Q: How does a binder grip a surface where exposed leucines lie between acidic side chains and bare backbone groups? That is the problem at this site on a hydrogenase maturation protease from Cyanophyceae.

The target is: MKDEKLQTTKLTSFLVIGYGNQLRGDDGIGPQVAEAVEQWNLPQIQVKSLHQLTPELADDLAKVDCAIFVDAWMTESSDFSGVKVEKIEPVSAGNLLLGHASNPRSLLAIALTLYGNSPQSWLISVPGINFEFSDRLSPSAETGVKAALEQIQRLISPEII

The starting 81-residue minibinder is: MSFAEEMAARYPTLRQADLAENREIFLFILRRIADGDRLTPDAIELGQFIIDVLEERNDADDPEFQELADRYRRSRARRQQ

Computed backbone of the complex, before any changes:
Amino acid sequence: MKDEKLQTTKLTSFLVIGYGNQLRGDDGIGPQVAEAVEQWNLPQIQVKSLHQLTPELADDLAKVDCAIFVDAWMTESSDFSGVKVEKIEPVSAGNLLLGHASNPRSLLAIALTLYGNSPQSWLISVPGINFEFSDRLSPSAETGVKAALEQIQRLISPEII
Amino acid sequence: MSFAEEMAARYPTLRQADLAENREIFLFILRRIADGDRLTPDAIELGQFIIDVLEERNDADDPEFQELADRYRRSRARRQQ
Repeated sequence: MKDEKLQTTKLTSFLVIGYGNQLRGDDGIGPQVAEAVEQWNLPQIQVKSLHQLTPELADDLAKVDCAIFVDAWMTESSDFSGVKVEKIEPVSAGNLLLGHASNPRSLLAIALTLYGNSPQSWLISVPGINFEFSDRLSPSAETGVKAALEQIQRLISPEII
Repeated sequence: MSFAEEMAARYPTLRQADLAENREIFLFILRRIADGDRLTPDAIELGQFIIDVLEERNDADDPEFQELADRYRRSRARRQQ
């Protein structure tokens, strides 16, 4: 009788957010990862490819089971050293008001505080080496996009964790 | 630690902070609280806390803040009946 919550919604919902400025070289990593995930055409996955994070994303975050944030980080090394996959938590309520909308952890805290729901979330950080004005990724950043896609596939698979 | 305890711990810092850096988040939160019907009790407390902080600072003359604070108060009055 009270089994509605256990059975009919087995498919875990995901929001994948890739963000960065696609006109700033390797800062385009996040958006390119998101656009590639979108081509998978998986109905449980909502994708956003954005210049930057905004507080309005808290509305979307409150509606999904899981979220994956993808961005670039600057390194001086041209050697690809792998992507960083970090499980992230909302900032504390006290730190929510000291943060910026550009921080995924602040967005999670807003969703939790306003709506009582915050998705299980990960941040995938991909190393980039060239952030000059360009619409092209460096070769190492292209390798990073592929590595990030492999990590996202693992996270969305029900067998992996 | 309770939501109220966490807010109280940060209150002295927020009174002195440059709100320009956090204005986008503050106004977004106030907008959702003023207009929303399905908010947590913590969200309501957060909205009042933001209003209290901004009114105690001389930044309270922001027209967008004043509009949102007025909407929040009218929304609270309707819910209290």

A: It has to cover the greasy parts while giving any polar group it buries a substitute for water. The structures and effects on binding here are a prediction model's guesses, presumably reasonable, and none is measured. Each step is compared with the baseline, the best design so far.

Q: Would ordering the binder with substitutions F3L, F28Y and F49A give me a better one?

A: Binder F3 touches target A93 and T113, F28 covers target P55, E56, A58 and I110, and F49 meets target L97. The prediction is a worse binder. Y28 hydrogen-bonds to target D59 but leaves A58 and I110, while L3 and A49 make no lasting contact. Lost packing across three helices probably outweighs the new bond.

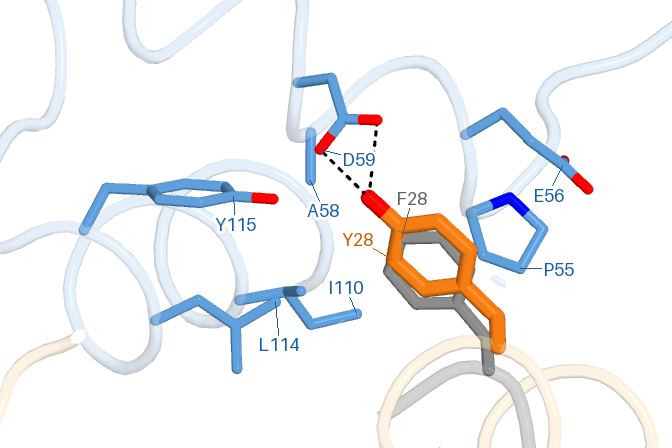
F28Y near target P55, E56 and D59, with the old side chain gray, the new one orange and target residues blue. Here and below, any dashes link polar atoms that lie close in one sampled model; the text counts only contacts that most of the models share.

Q: How do R10T and N22H affect the thermodynamic favourability of binding?

A: R10, in helix 1, contacts target G94 and N95; N22, in helix 2, bonds to target L97's backbone. Predicted favourability goes up, making this the baseline. T10 keeps only G94, while H22 retains the backbone bond and adds packing against target L98, which may explain the gain.

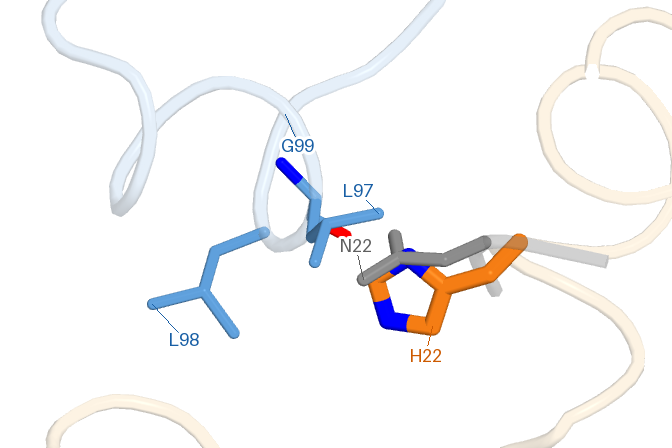
N22H beside target L97, L98 and G99.

Q: In the model, do H22P and R38E tighten or loosen the complex?

A: H22 holds target L97 and L98, and loop residue R38 grazes target L114. The modelled complex is about as tight, so the baseline stays. P22 loses the hydrogen bond and E38 remains peripheral, but binder I25 gains target L96, perhaps compensating.

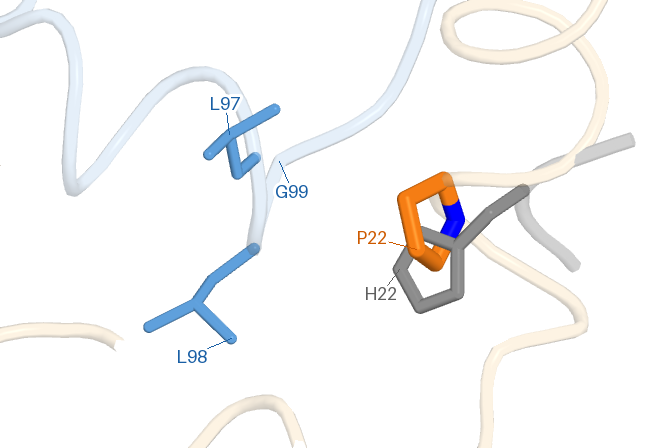
H22P beside target L97, L98 and G99.

Q: Would H22E with A43M be a better binder to order?

A: H22 has those same contacts, and A43, in helix 3, sits against target L114. This is predicted to be far worse. Both new side chains only skim the target, and binder T40 loses its bond to target T113. Since the previous step tolerates losing histidine, the glutamate's charge or the methionine's bulk seems the likelier cause.

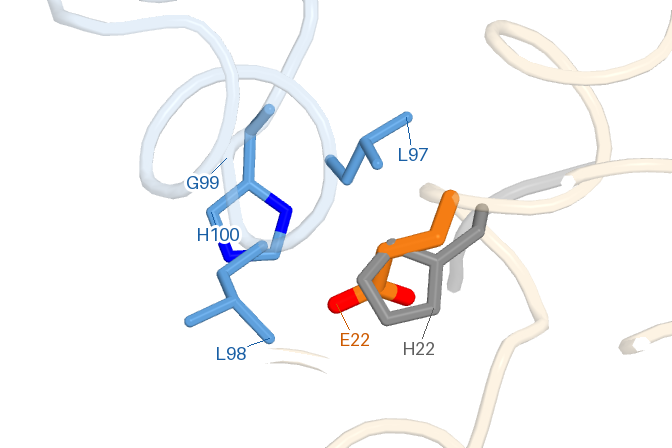
H22E near target L97 through H100.

Q: What happens to favourability with F3Y and R38P?

A: F3 rests on target A93 and T113, while R38 hardly reaches target L114. Computed favourability is essentially unaffected, and neither substitution is kept. Y3 preserves the packing and bonds to T113; P38 stays marginal. The new bond may merely replace one to water.

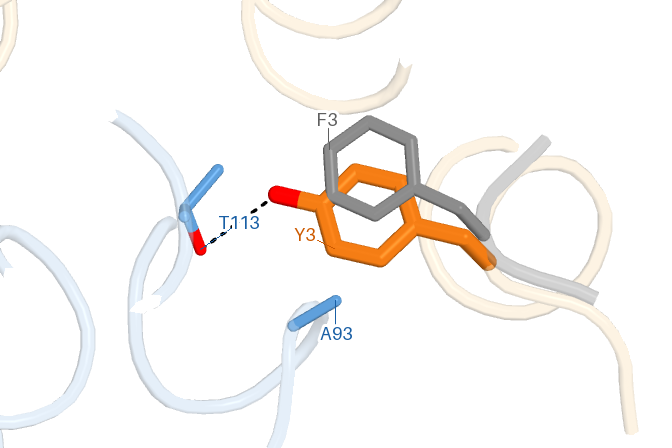
F3Y beside target A93 and T113.

Q: Do F28L and A43D make the modelled complex tighter or looser?

A: F28 spans the target patch around P55 and I110, and A43 adjoins target L114. It comes out far looser. No reliable pose emerges, so new contacts are unknown. Removing the ring and putting a charge against leucine are both plausible causes.

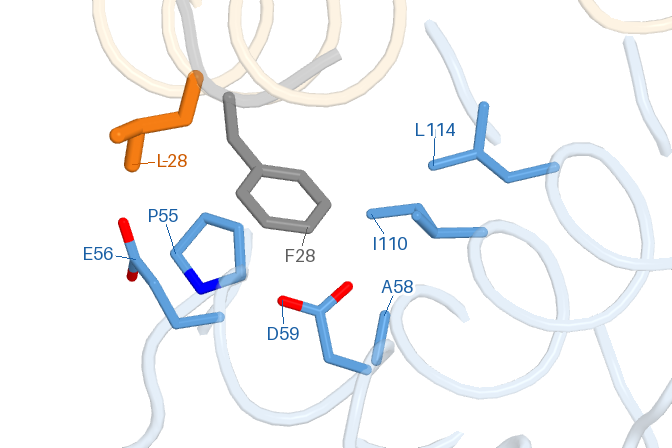
F28L laid onto the earlier design's pose, near target P55, A58 and I110.

Q: Would I get a better binder with M7F and F28A?

A: M7, in helix 1, touches target A93 and L97; F28 covers target P55, E56, A58, D59 and I110. No, expect a worse one. F7 keeps just L97 and A28 just P55, suggesting that alanine is too small for this patch.

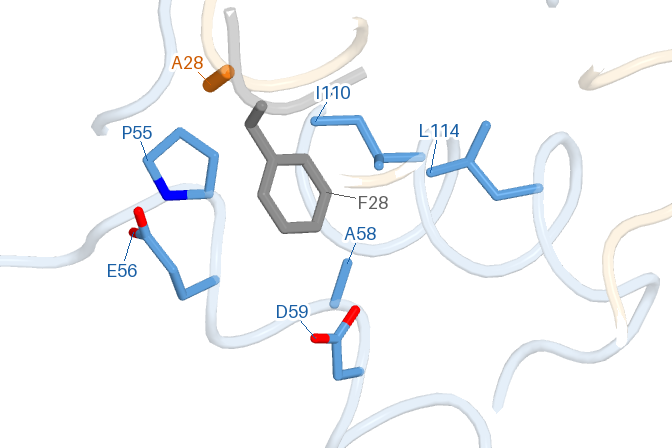
F28A near target P55, D59 and I110.

Q: How does favourability respond to E6D, I25T and D42K?

A: E6 bonds to the backbone of target A93 and G94, I25 lies against target H100, A101 and I110, and D42 brushes target T113. It rises in the prediction, and all three enter the baseline. D6 keeps the backbone bonds and adds one to target S92, while T25 and K42 touch only lightly. The shorter acid may fit better, though its contribution is not isolated.

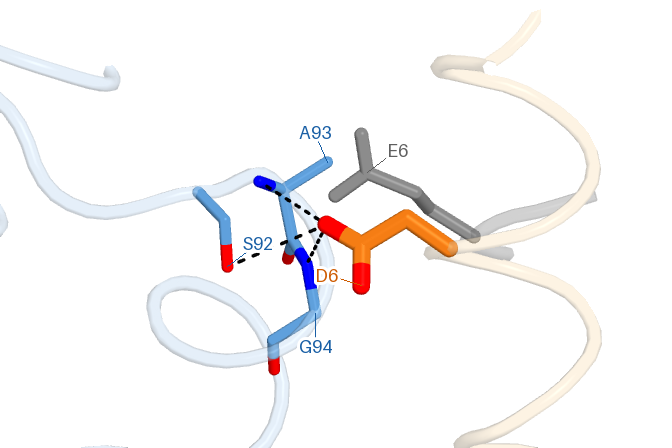
E6D beside target S92, A93 and G94.

Q: Do I29Y and L46N tighten or loosen things?

A: I29, in helix 2, meets target I110; L46, in helix 3, meets target L97 and T113. They loosen the modelled complex greatly. Y29 reaches target L96 and L114 and bonds to T113, but N46 gives up L97. A polar amide probably suits that leucine poorly, and tyrosine may crowd the interface.

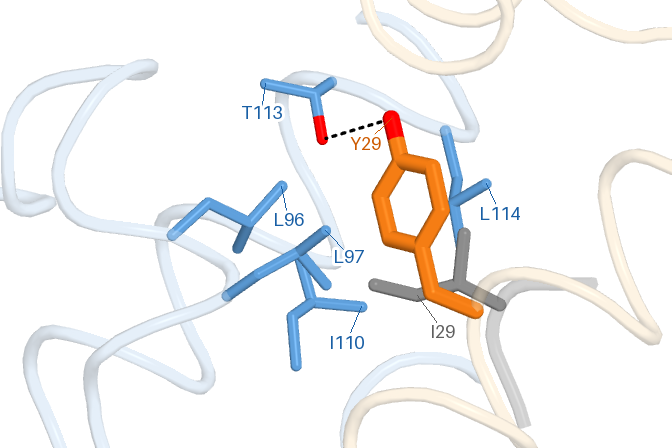
I29Y among target L96, I110, T113 and L114.

Q: Would ordering M7F with F28K improve on the baseline?

A: M7 now touches target L97, and F28 still covers the patch around target P55. No, the predicted binder is far worse. F7 retains L97, but K28 holds only P55 and forms no salt bridge with the nearby acids. The patch appears to prefer a broad ring to a positive charge.

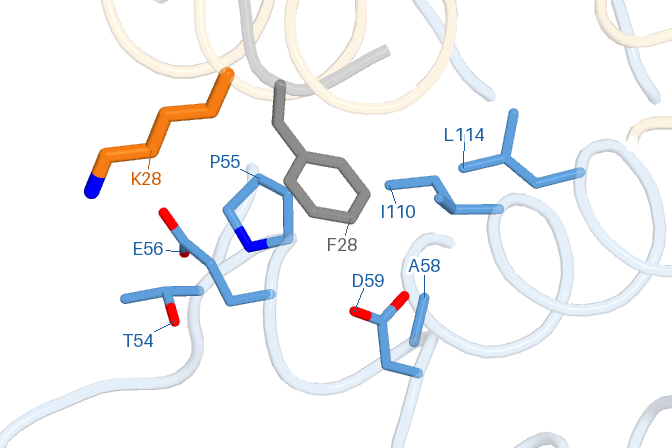
F28K near target P55, E56 and D59.

Q: How is favourability affected by F3I and F26L?

A: F3 lies on target A93 and T113, and F26, in helix 2, on target L97. It drops sharply in the model. I3 and L26 scarcely reach their partners, and binder D6 loses its bonds to target S92 and G94. The rings may support neighbouring contacts as well as their own.

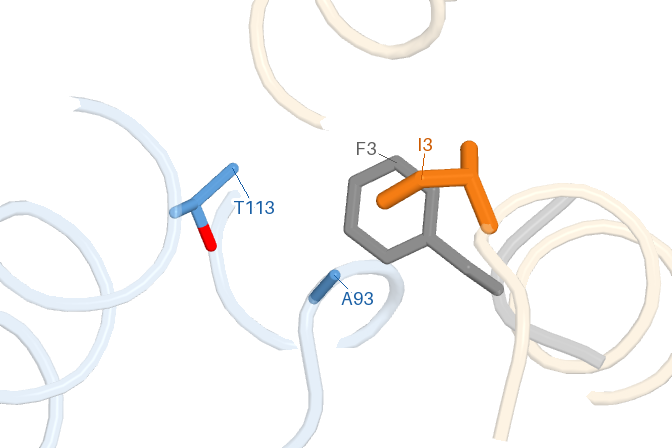
F3I beside target A93 and T113.

Q: Is the complex tighter or looser with M7L, T25R and L39F?

A: M7 contacts target L97, T25 grazes target P55, A101 and I110, and loop residue L39 grazes target L114. It is computed to be looser. Yet L7 adds target A93, R25 bonds to the backbone of target L96, L97 and G99, and F39 covers target L114 and Y115. Binder D6 loses its hydrogen bonds to the target, which may cost more than those additions repay.

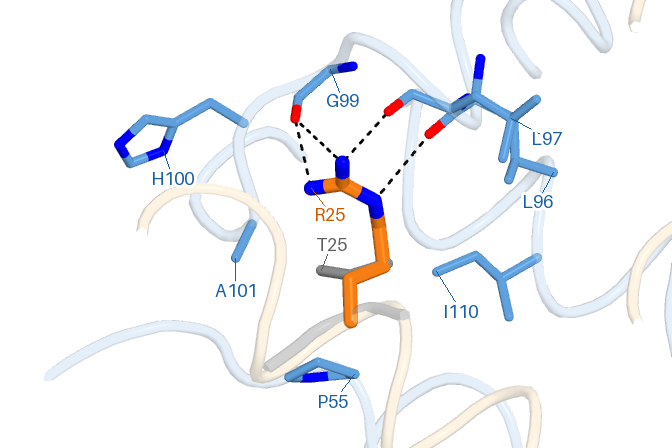
T25R near target L96, L97, G99 and I110.

Q: Would F3I with T40Y give me a better binder?

A: F3 touches target A93 and T113; loop residue T40 bonds to T113's backbone and leans on target Y115. The model predicts a much worse one. Y40 contacts target Y115 and G116 and bonds backbone to backbone with L114, but both positions let go of T113, a possible reason for the loss.

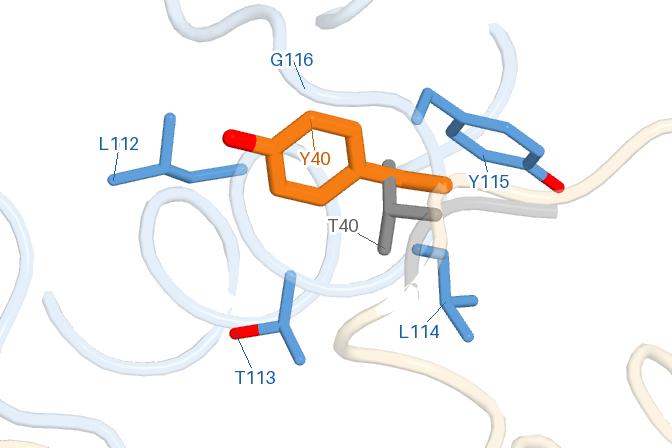
T40Y beside target T113, L114, Y115 and G116.

Q: What do D6K, R31Q and R32Q do to favourability?

A: D6 bonds to target S92, A93 and G94, and R31 brushes target E56. R32 forms a salt bridge with target D59 and lies against L114. Predicted favourability falls steeply. The binder adopts a different pose, with K6 and Q31 disengaged and Q32 at target P55 and A101. Removing two polar anchors together probably lets it shift.

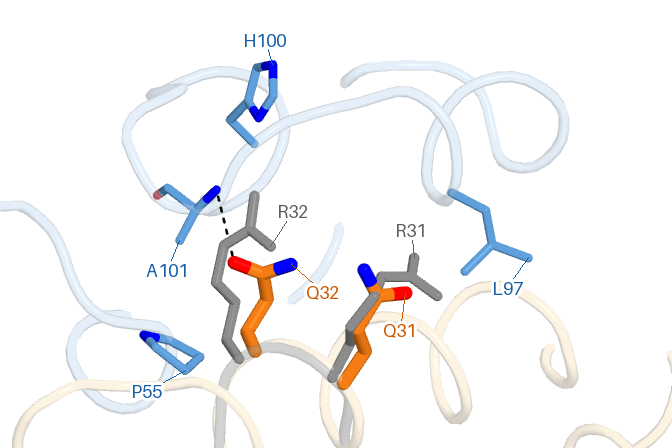
R32Q and R31Q near target P55 and A101, with the old binder laid onto the new pose.

Q: Do D6T and F28Y tighten or loosen the modelled complex?

A: D6 has that same network, and F28 its patch around target P55. They loosen it. Y28 keeps the patch, adds target L114 and bonds to D59, whereas T6 merely touches target A93. The lost bonds are a likely cause, though tyrosine may share the blame.

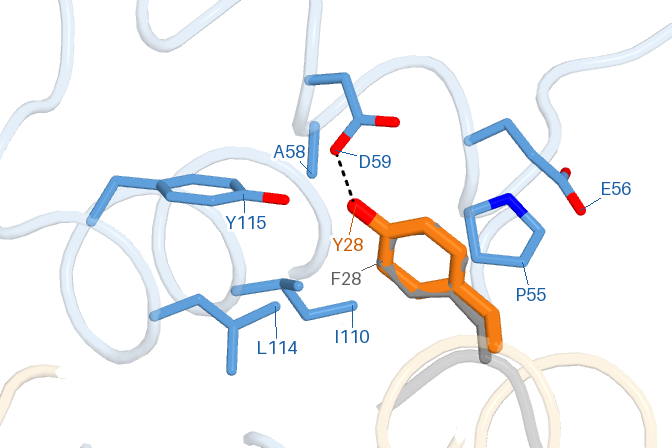
F28Y among target P55, D59, I110 and L114.

Q: Would ordering F26Y and I33V get me a better binder?

A: Both sit in helix 2, F26 against target L97 and I33 against target L114. Yes, it is predicted to be better and becomes the baseline. Y26 keeps its packing and bonds to L97's backbone, which binder H22 releases, while V33 largely withdraws. Engaging both parts of the leucine plausibly helps, although the substitutions are not separated.

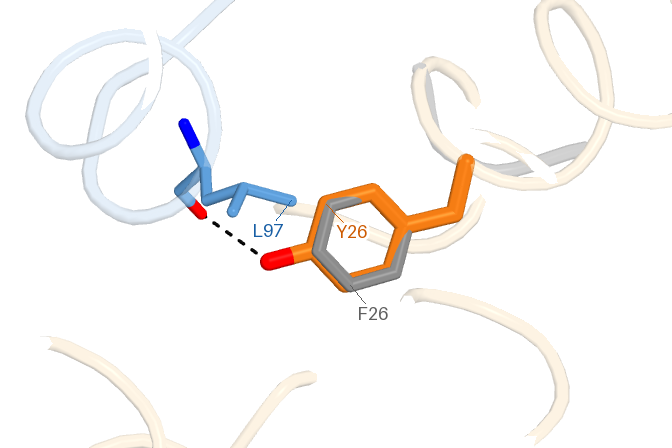
F26Y beside target L97.

Q: Does favourability change with A17M and D37G?

A: Neither loop residue has a lasting target contact. Computed favourability stays about level, so the baseline stands. M17 reaches target L98 and G37 remains free; the contacts do not explain why the extra packing brings no gain.

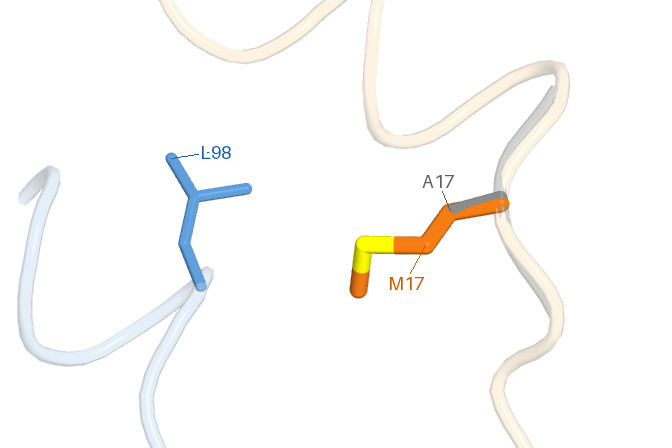
A17M beside target L98.

Q: Do E21G and D61N tighten or loosen the complex?

A: E21, in helix 2, lies against target H100 and hydrogen-bonds to it; binder D61 has no regular target partner. The modelled complex loosens. G21 bonds to H100 only through its backbone, and N61 stays uninvolved. Lost packing and glycine's tendency to weaken helices could both contribute.

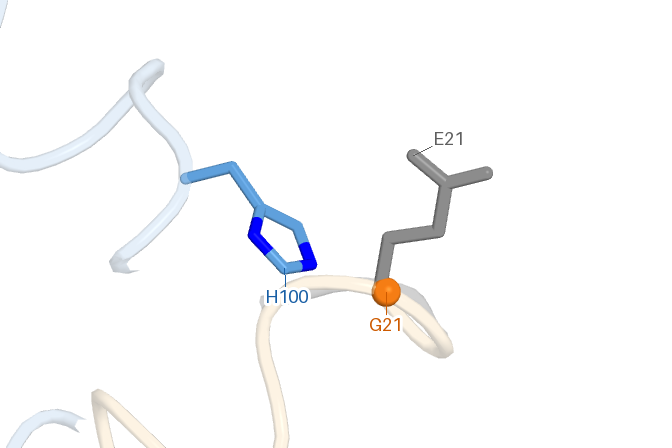
E21G beside target H100.

Q: Which design comes out best overall?

A: The one carrying E6D, R10T, N22H, I25T, F26Y, I33V and D42K. It is predicted to bind far better than the start, with a confidently modelled interface.

Its sequence is: MSFAEDMAATYPTLRQADLAEHRETYLFILRRVADGDRLTPKAIELGQFIIDVLEERNDADDPEFQELADRYRRSRARRQQ

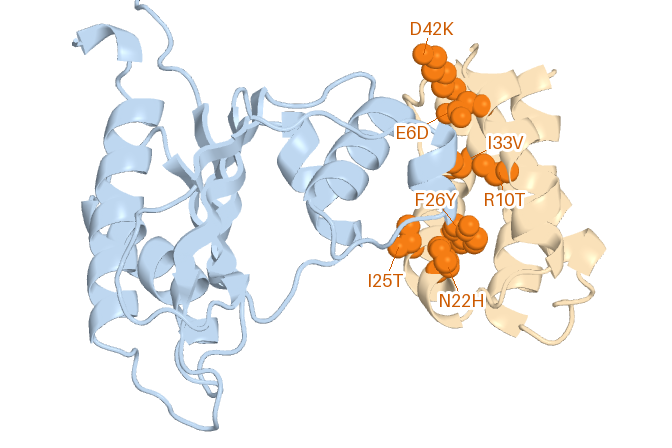
The whole final complex, with the target pale blue, the binder pale orange and side chains that differ from the start as orange spheres.

Q: So what does this target want from a binder?

A: The predictions favour hydrophobic cover with well-placed polar anchors, though grouped substitutions make individual roles inferences. Binder M7, Y26, L46, F49 and I50 surround target L97. Phenylalanine at binder 28 suits the patch around target P55 and I110, an aromatic ring at 3 suits target A93 and T113, and a small residue at 43 suits target L114.

For anchors, they favour binder D6 at target S92 through G94, H22 and Y26 along the backbone of target L97 through G99, E21 at target H100, R32 at target D59, and T40 at target T113. They disfavour designs that remove the rings at binder 3, 26 or 28, put bulk or charge at 43, make 46 polar, or gain new contacts at the expense of D6's hydrogen bonds.